Designing a minibinder against an Actinomycetota aldehyde dehydrogenase

A tryptophan, flanked by histidine, aspartate and lysine on a helical surface, was the landmark of this site on an aldehyde dehydrogenase family protein from Actinomycetota. Beyond the helices lay a largely nonpolar loop and a stretch of strand. The binder was a 68-residue miniprotein with two helices. No binding was measured here; every structure and outcome is a prediction.

Target sequence: MSRRSLVAKTYKLYLGGAFVRSESGRSDPATDHAGAHLANVPRSSRKDVRDAVKAARGGFGGWSKRTAYNRGQVLYRFAEALESRSDELARAAVAQRDASLAEARAELGAAVDLLVHYAGWTDKLSVVMGGINPVAGPHLSFSTPEPTGVVAVLAPDEPDVLGLVREIAPVLAAGNTVVAILSRRWPLRGLDLGEVAGVSDVPAGALNLLCGRMDELLAPLCGHRDVNAIVDATGDPSLAVTIDELASETVKRVSRPTPDTDPLSRLEAVMELKTAWHPVGT

Starting binder sequence: SERFRRYIERNIEDLIEFLIEYLEKIAKNDGLSPEAKEFMIENLVSQFMEAIKRSIYNLVLFDLRRRR

In silico complex, binder last:
Amino acid sequence: MSRRSLVAKTYKLYLGGAFVRSESGRSDPATDHAGAHLANVPRSSRKDVRDAVKAARGGFGGWSKRTAYNRGQVLYRFAEALESRSDELARAAVAQRDASLAEARAELGAAVDLLVHYAGWTDKLSVVMGGINPVAGPHLSFSTPEPTGVVAVLAPDEPDVLGLVREIAPVLAAGNTVVAILSRRWPLRGLDLGEVAGVSDVPAGALNLLCGRMDELLAPLCGHRDVNAIVDATGDPSLAVTIDELASETVKRVSRPTPDTDPLSRLEAVMELKTAWHPVGT
Amino acid sequence: SERFRRYIERNIEDLIEFLIEYLEKIAKNDGLSPEAKEFMIENLVSQFMEAIKRSIYNLVLFDLRRRR
């Protein structure tokens, strides 16, 4: 196959429903499995992180107020949009990571299936996580699950699409907005998910995608007072210490799911139960 | 389709399993009057049936759009 110019596509951050350059104007090279140059990607600044959190906070009210049914419809459309680009993204994994095409196709199929699965969970949340709690006496306790707010998601390096979707899907399904730091090694396909979200019904500010250097991004993101929870899927113990220190300063929850972590546990980590008491009988 | 069948089966099995767990918790709670148990069971079943209905409608719509 003839070599094409790799500099024809400009990669941008996806913040507030828009594609933006890094405020810093800096970029880093993205290379393939053999070290060959693929593209330059934006190197997010502290201001880019703050802008992403501001966009996520600004979008939270609208996203969380949607009915569970409507959030489910949005996630189904996101799954449809991802599926329509799944062959392109699978071939990109072959070119970038030297993945087998069969494994890359299975990855994209699994990512689509996860979005469909979590779209279905929006209808289950109040029944599974809340509902009427039996208590002794003349009262019933009613619990209603609510989203925690703005959730920082620190994606694993691999797999770069499935690993990202596995973590953002439950966060969105629960009614939170997301600020994600993409794969450190393989950021290009995660940046392409901004285009997938952009042609779907995902509202502005619900999903925000950053890339850059972790040592520059952790403090402004994980220490931000408007970030309510952190999902650390990096699997990196050296980062975990720094993340925990930053999170403790503002009293936010940190979860560290693995690929085996079940959907209910992922949802519970980013939701709060609101309890009310109601008299029963005469 | 086989994929659509799997989506339906997974969704319904999850809801049934949770329904059974909650019904068992209500039945075993000696602190509740029979009237309170009946109210809770009726409410719970109604919520699960609504969740099943909405999930099926959404999955059917998703599958139809994928067929082109």

The starting design could not be placed on the target with confidence. Each variant was made from the best design so far, the incumbent, and compared with it. All changes were in the binder.

1. M40L, in the second helix, came out behind in the prediction. Neither the flexible methionine nor the branched leucine gave a reliable pose, so there were no contacts to explain the difference. The starting design remained the incumbent.

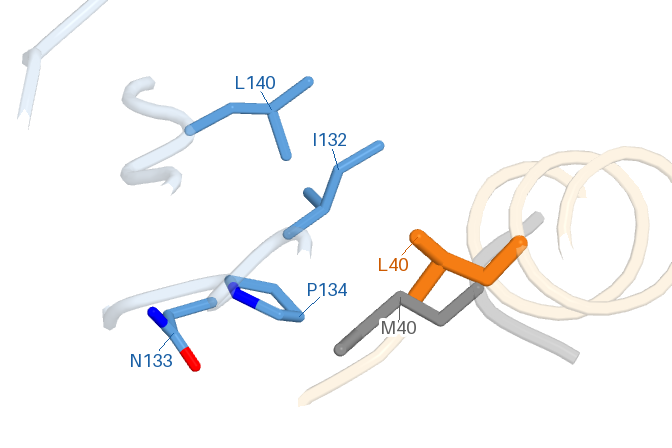
M40L near target Ile132, Pro134 and Leu140, with the old side chain gray, the new one orange and target residues blue, as in all close-ups. Only one of the repeated predictions is pictured each time, with dashes for its possible hydrogen bonds; only those that persist from model to model count as bonds in the text.

2. With Y22K and F62Y, the modelled interface improved, and both were carried forward. The previously unplaced binder now docked. Its Lys22, in the first helix, hydrogen-bonded to the backbone of target Val127 and Val128 and leaned on Val128. Its Tyr62, in the second, packed against target Tyr76, Ala79, Glu80 and Val116 and hydrogen-bonded to Glu83. Lysine's amine suits exposed carbonyls, and tyrosine adds a hydroxyl to the phenyl ring, but their contributions could not be separated.

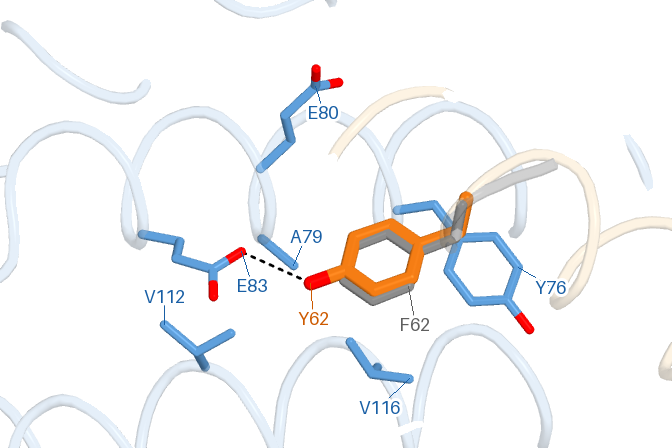
F62Y with target Tyr76, Ala79, Glu80, Glu83 and Val116.

3. N43Y fell behind in the prediction and was discarded. Binder Asn43, in the second helix, had rested on Ile132 of the target loop; with tyrosine the pose became uncertain. A ring might have seemed a natural partner for isoleucine, but this version of the binder apparently did not accommodate it.

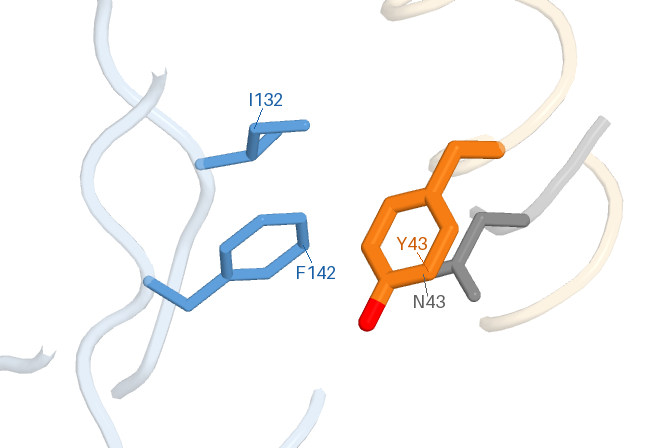
N43Y beside target Ile132 and Phe142.

4. The modelled interface deteriorated with N11Q and S55H, and neither was kept. Binder Asn11, in the first helix, had grazed target Gly120 and Lys124, while Ser55, in the second, had brushed target Tyr76, Gly120 and Asp123. The variant had no dependable pose. Both replacements were larger, so crowding near the target glycine was plausible, though either could have been responsible.

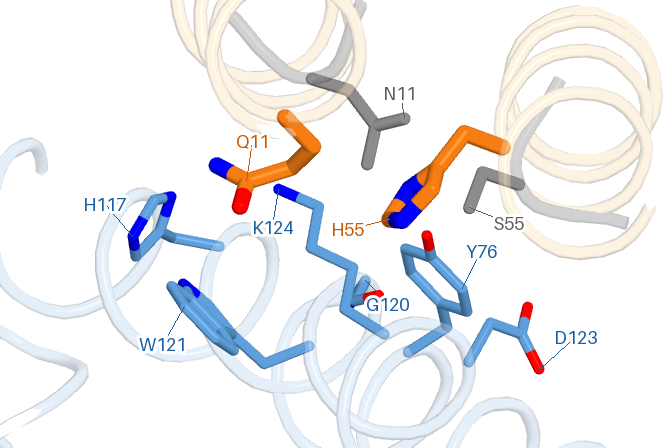
S55H and N11Q laid onto the earlier design's pose, with target Tyr76, Gly120, Asp123 and Lys124.

5. D14E came out ahead in the prediction and joined the incumbent. Aspartate and glutamate at this first-helix position both formed a salt bridge with target Lys124. Elsewhere, binder Asn58 and Arg65 gained hydrogen bonds to target Asp123 and Gln73, respectively, while binder Met40 left target Ile132 and binder Tyr62 lost its bond to target Glu83. The extra methylene may have let the helices settle differently without breaking the charge pair.

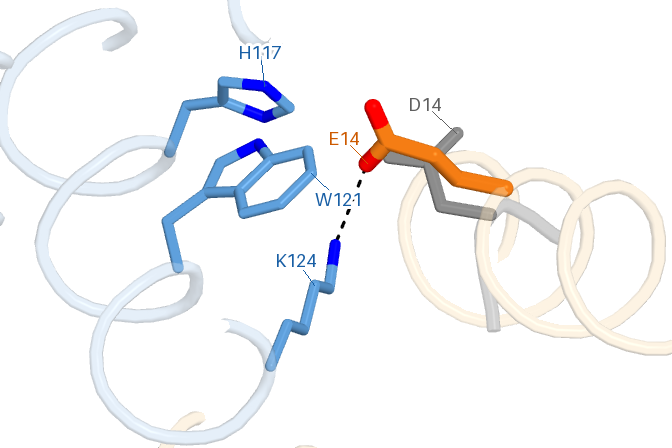
D14E with target His117, Trp121 and Lys124.

6. F48D and R66T, both in the second helix, left the variant far behind in the prediction, and it was dropped. Binder Phe48 had packed on target Val127, and binder Arg66 had formed a salt bridge with target Glu83. Afterwards the binder could not be placed reliably. Putting a carboxylate against a valine and removing a charge partner were both plausible causes.

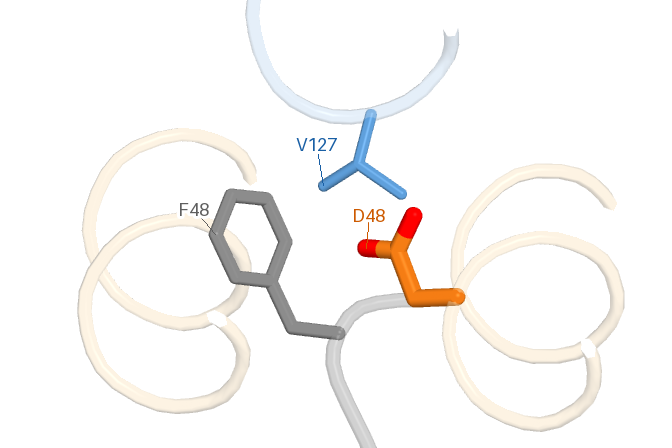
F48D beside target Val127.

7. Under E14Q and Y62F the modelled interface deteriorated sharply, so the incumbent stood. Binder Glu14 had paired with target Lys124, and binder Tyr62 had lain against target Tyr76, Glu80 and Val116; the variant had no settled pose. Neutral glutamine cannot form a salt bridge, which offered the simpler explanation, but the loss of the tyrosine hydroxyl could also have mattered.

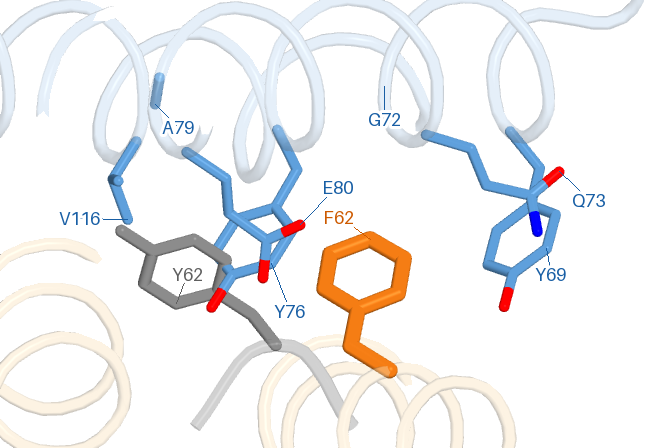
Y62F with target Tyr76, Ala79, Glu80 and Val116.

8. R66N also came out far behind in the prediction and was rejected. Near the binder's C terminus, Arg66 had reached target Glu83, and with the short, neutral asparagine no convincing pose remained. This single change suggested that length and positive charge mattered here, and that R66T might have sufficed to undo variant 6.

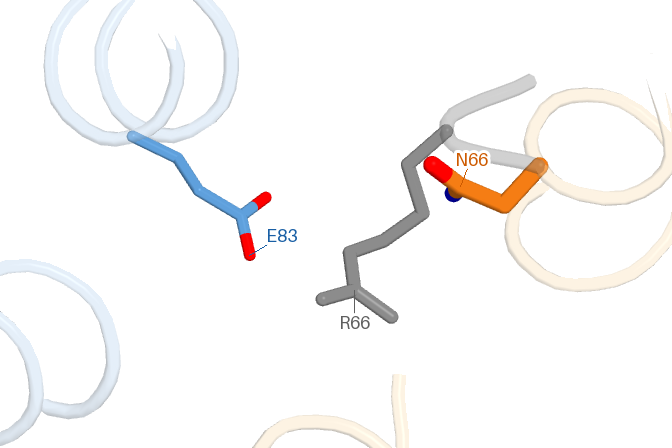
R66N laid onto the earlier design's pose, beside target Glu83.

9. Y7R improved the modelled interface and was retained. In the binder's first helix, Tyr7 had hydrogen-bonded to target Asp113 and packed against it and Val116. Arginine kept the valine contact and made a salt bridge with the aspartate, probably a better match for an acid beside a nonpolar patch. Binder Asn11, Ala51 and Arg54 gained packing on target Lys124, Val127 and Asp123, respectively, although binder Leu59 slipped off target Tyr76.

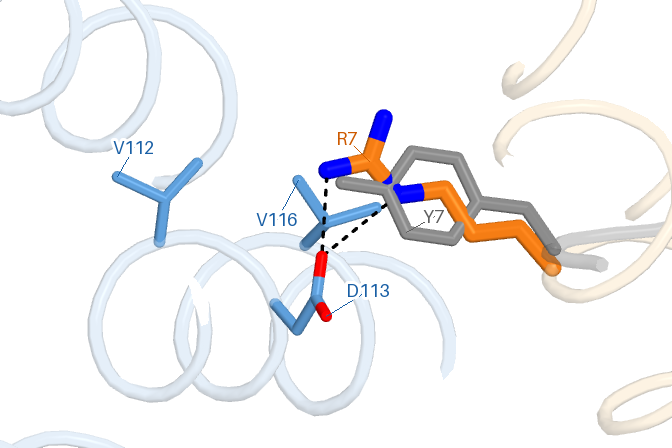
Y7R with target Val112, Asp113 and Val116.

10. Q47A put the design far behind in the prediction and was not kept. Binder Gln47, in the second helix, had only skimmed target Val127, yet the alanine variant lost its defined pose. So faint a contact did not explain so large an effect.

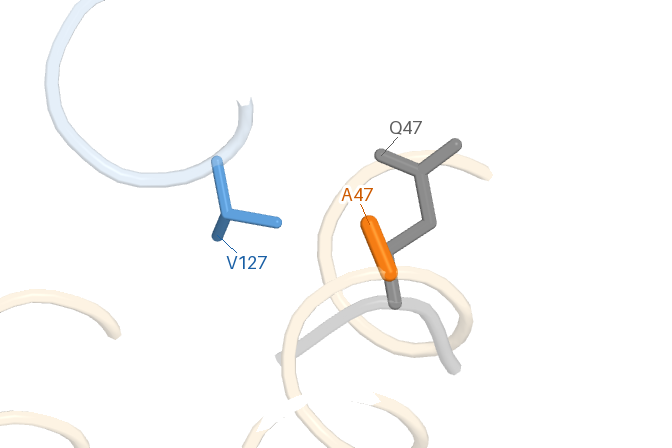
Q47A beside target Val127.

11. I26V came out about level in the prediction, and the incumbent kept its isoleucine. Late in the binder's first helix, Ile26 had made glancing contact with Pro134 of the target loop, whereas valine packed against it. Either branched, nonpolar side chain seemed to serve.

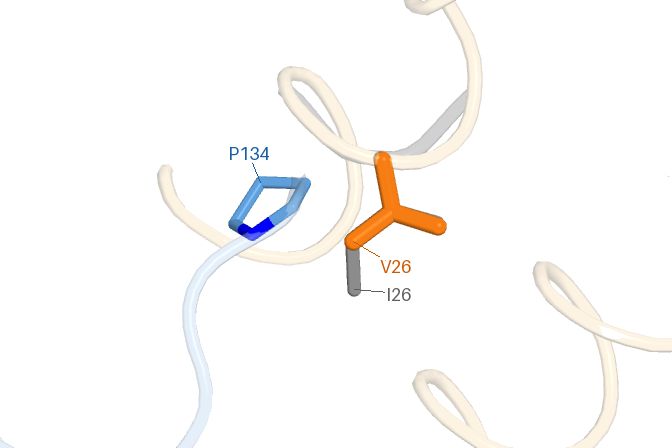
I26V beside target Pro134.

12. When N43Y was tried on the newer incumbent, the modelled interface deteriorated badly, and the change was discarded. Binder Tyr43 kept the asparagine's contact with target Ile132 and also reached Phe142, but the pose shifted. Binder Arg3 picked up packing on target Val112 and Asp113, and binder Phe4 on target Ala79. Meanwhile binder Arg7, Arg10 and Asn11 lost, respectively, the salt bridge to target Asp113, the packing on His117 and the hydrogen bond to Lys124. The local gain apparently came at the expense of the first helix's seating.

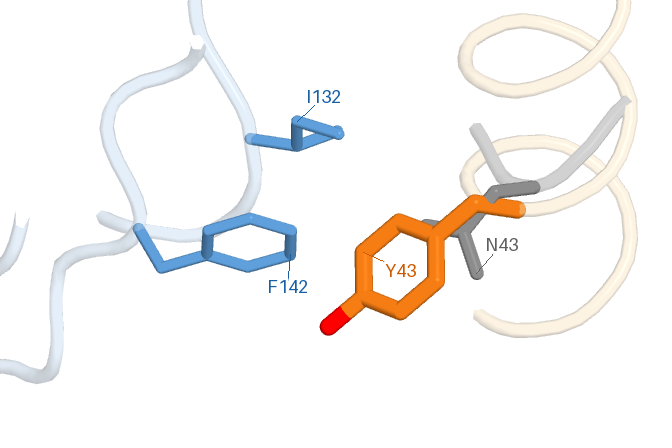
N43Y with target Ile132 and Phe142.

13. F18V, F39I, N43Y and R65Y together came out far behind in the prediction; none was kept. In the first helix, binder Phe18 had covered target Trp121, Val128 and Leu264, whereas valine reached only Val128. In the second, Ile39 lost the phenylalanine's contact with target Leu140, and Tyr65 lost the arginine's light touch on target Gln73, Arg77 and Glu80. Binder Tyr43 again met target Ile132 and Phe142, and again the pose moved. Binder Lys22 gained a bond to the backbone of target Gly130 and binder Ala51 met target Lys124, but binder Arg10 and Asn11 lost contacts with target His117 and Lys124. No single change could be blamed.

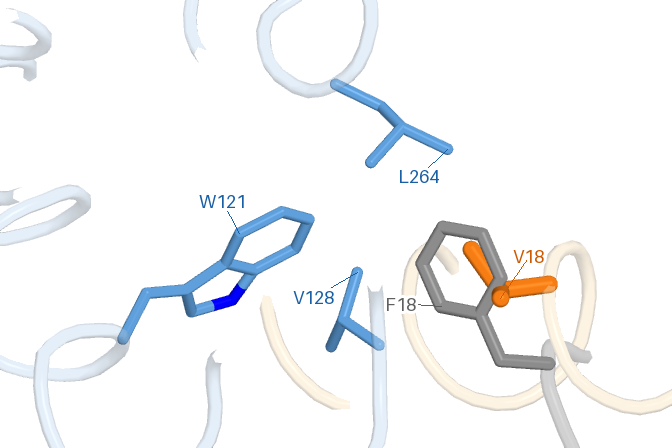
F18V with target Trp121, Val128 and Leu264.

14. F18S and S55V came out ahead in the prediction, and both entered the incumbent. Like valine before it, binder Ser18 kept only the contact with target Val128, so a large ring was evidently dispensable there. Binder Val55 packed on target Asp123, which serine had only brushed. Hydrogen bonds appeared from binder Arg10, Lys22 and Asn58 to target His117, the Gly130 backbone and Gln73, respectively, while binder Asn11 stopped packing on target Lys124. Less bulk at one position and a little more at the other may have seated the helices better, but neither change was tested alone.

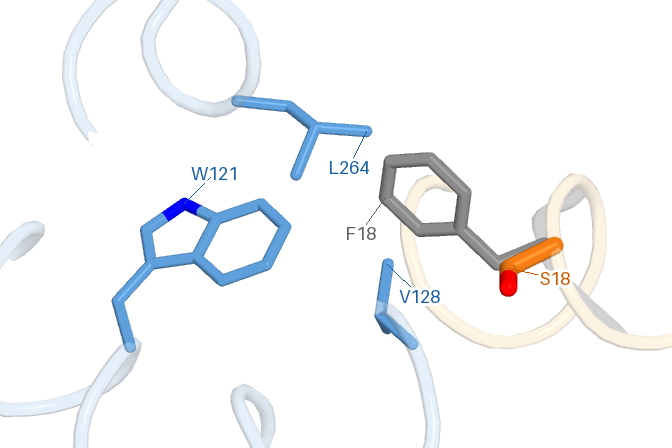
F18S with target Trp121, Val128 and Leu264.

15. With R3K, E9K, N43Y and F48H, the modelled interface improved, and all were kept. In the first helix, binder Arg3 had formed salt bridges with target Glu83 and Asp113 and a hydrogen bond to the Gly109 backbone; lysine merely grazed Asp113. Neither residue at binder position 9 held a lasting contact. Binder His48 packed on target Val127, as phenylalanine had. Binder Asn43 had by now drifted out of steady contact, and tyrosine reached across to target Ile132 and Phe142. Binder Asn29, Leu32 and Phe39 gained contacts with the target loop at Pro134, Ala136 and Ile132, respectively, while target Asp123 lost its salt bridge with binder Arg54 and its packing with binder Val55. Tyrosine's earlier setbacks suggested that it needed the right surroundings, although the credit here could not be divided.

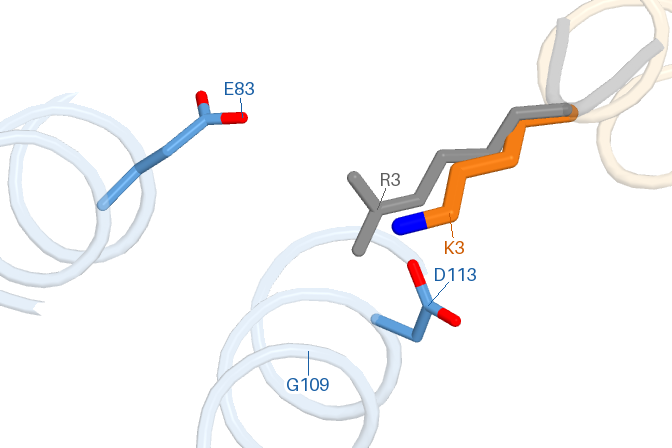
R3K with target Glu83, Gly109 and Asp113.

Variant 15 was the best overall, far ahead of the start in the prediction and with a confidently modelled interface. It carried R3K, Y7R, E9K, D14E, F18S, Y22K, N43Y, F48H, S55V and F62Y.

Final binder sequence: SEKFRRRIKRNIEELIESLIEKLEKIAKNDGLSPEAKEFMIEYLVSQHMEAIKRVIYNLVLYDLRRRR

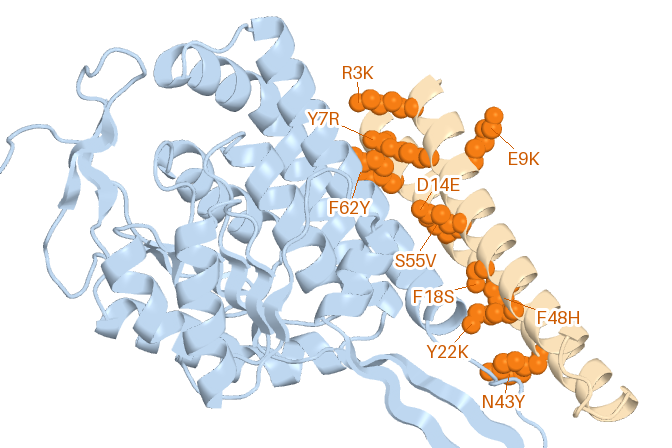
The final complex, with the target pale blue, the binder pale orange and side chains that differ from the start as orange spheres.

The predictions favored matched charges along the target's helices, and the best evidence came from single changes: arginine at binder position 7 for target Asp113, glutamate at 14 for Lys124, and arginine at 66 for Glu83. In the final model, binder Glu14 also hydrogen-bonded to target His117 and Trp121, and binder Arg65 paired with target Glu80. Less directly, the predictions favored lysine at binder position 22 for the target backbone at Val128 and Gly130, tyrosine at 62 against target Tyr76 and Val116, compact side chains at 18 and 55, and a ring at 48 over target Val127. The target loop around Ile132 and Pro134 was covered mainly by nonpolar side chains, from binder Ile26, Phe39, Met40, Tyr43 and Leu44. The predictions argued against removing the charge at binder position 66, and probably at 14, against trimming binder Gln47 to alanine, and against adding bulk at position 43 when it cost the first helix its polar contacts.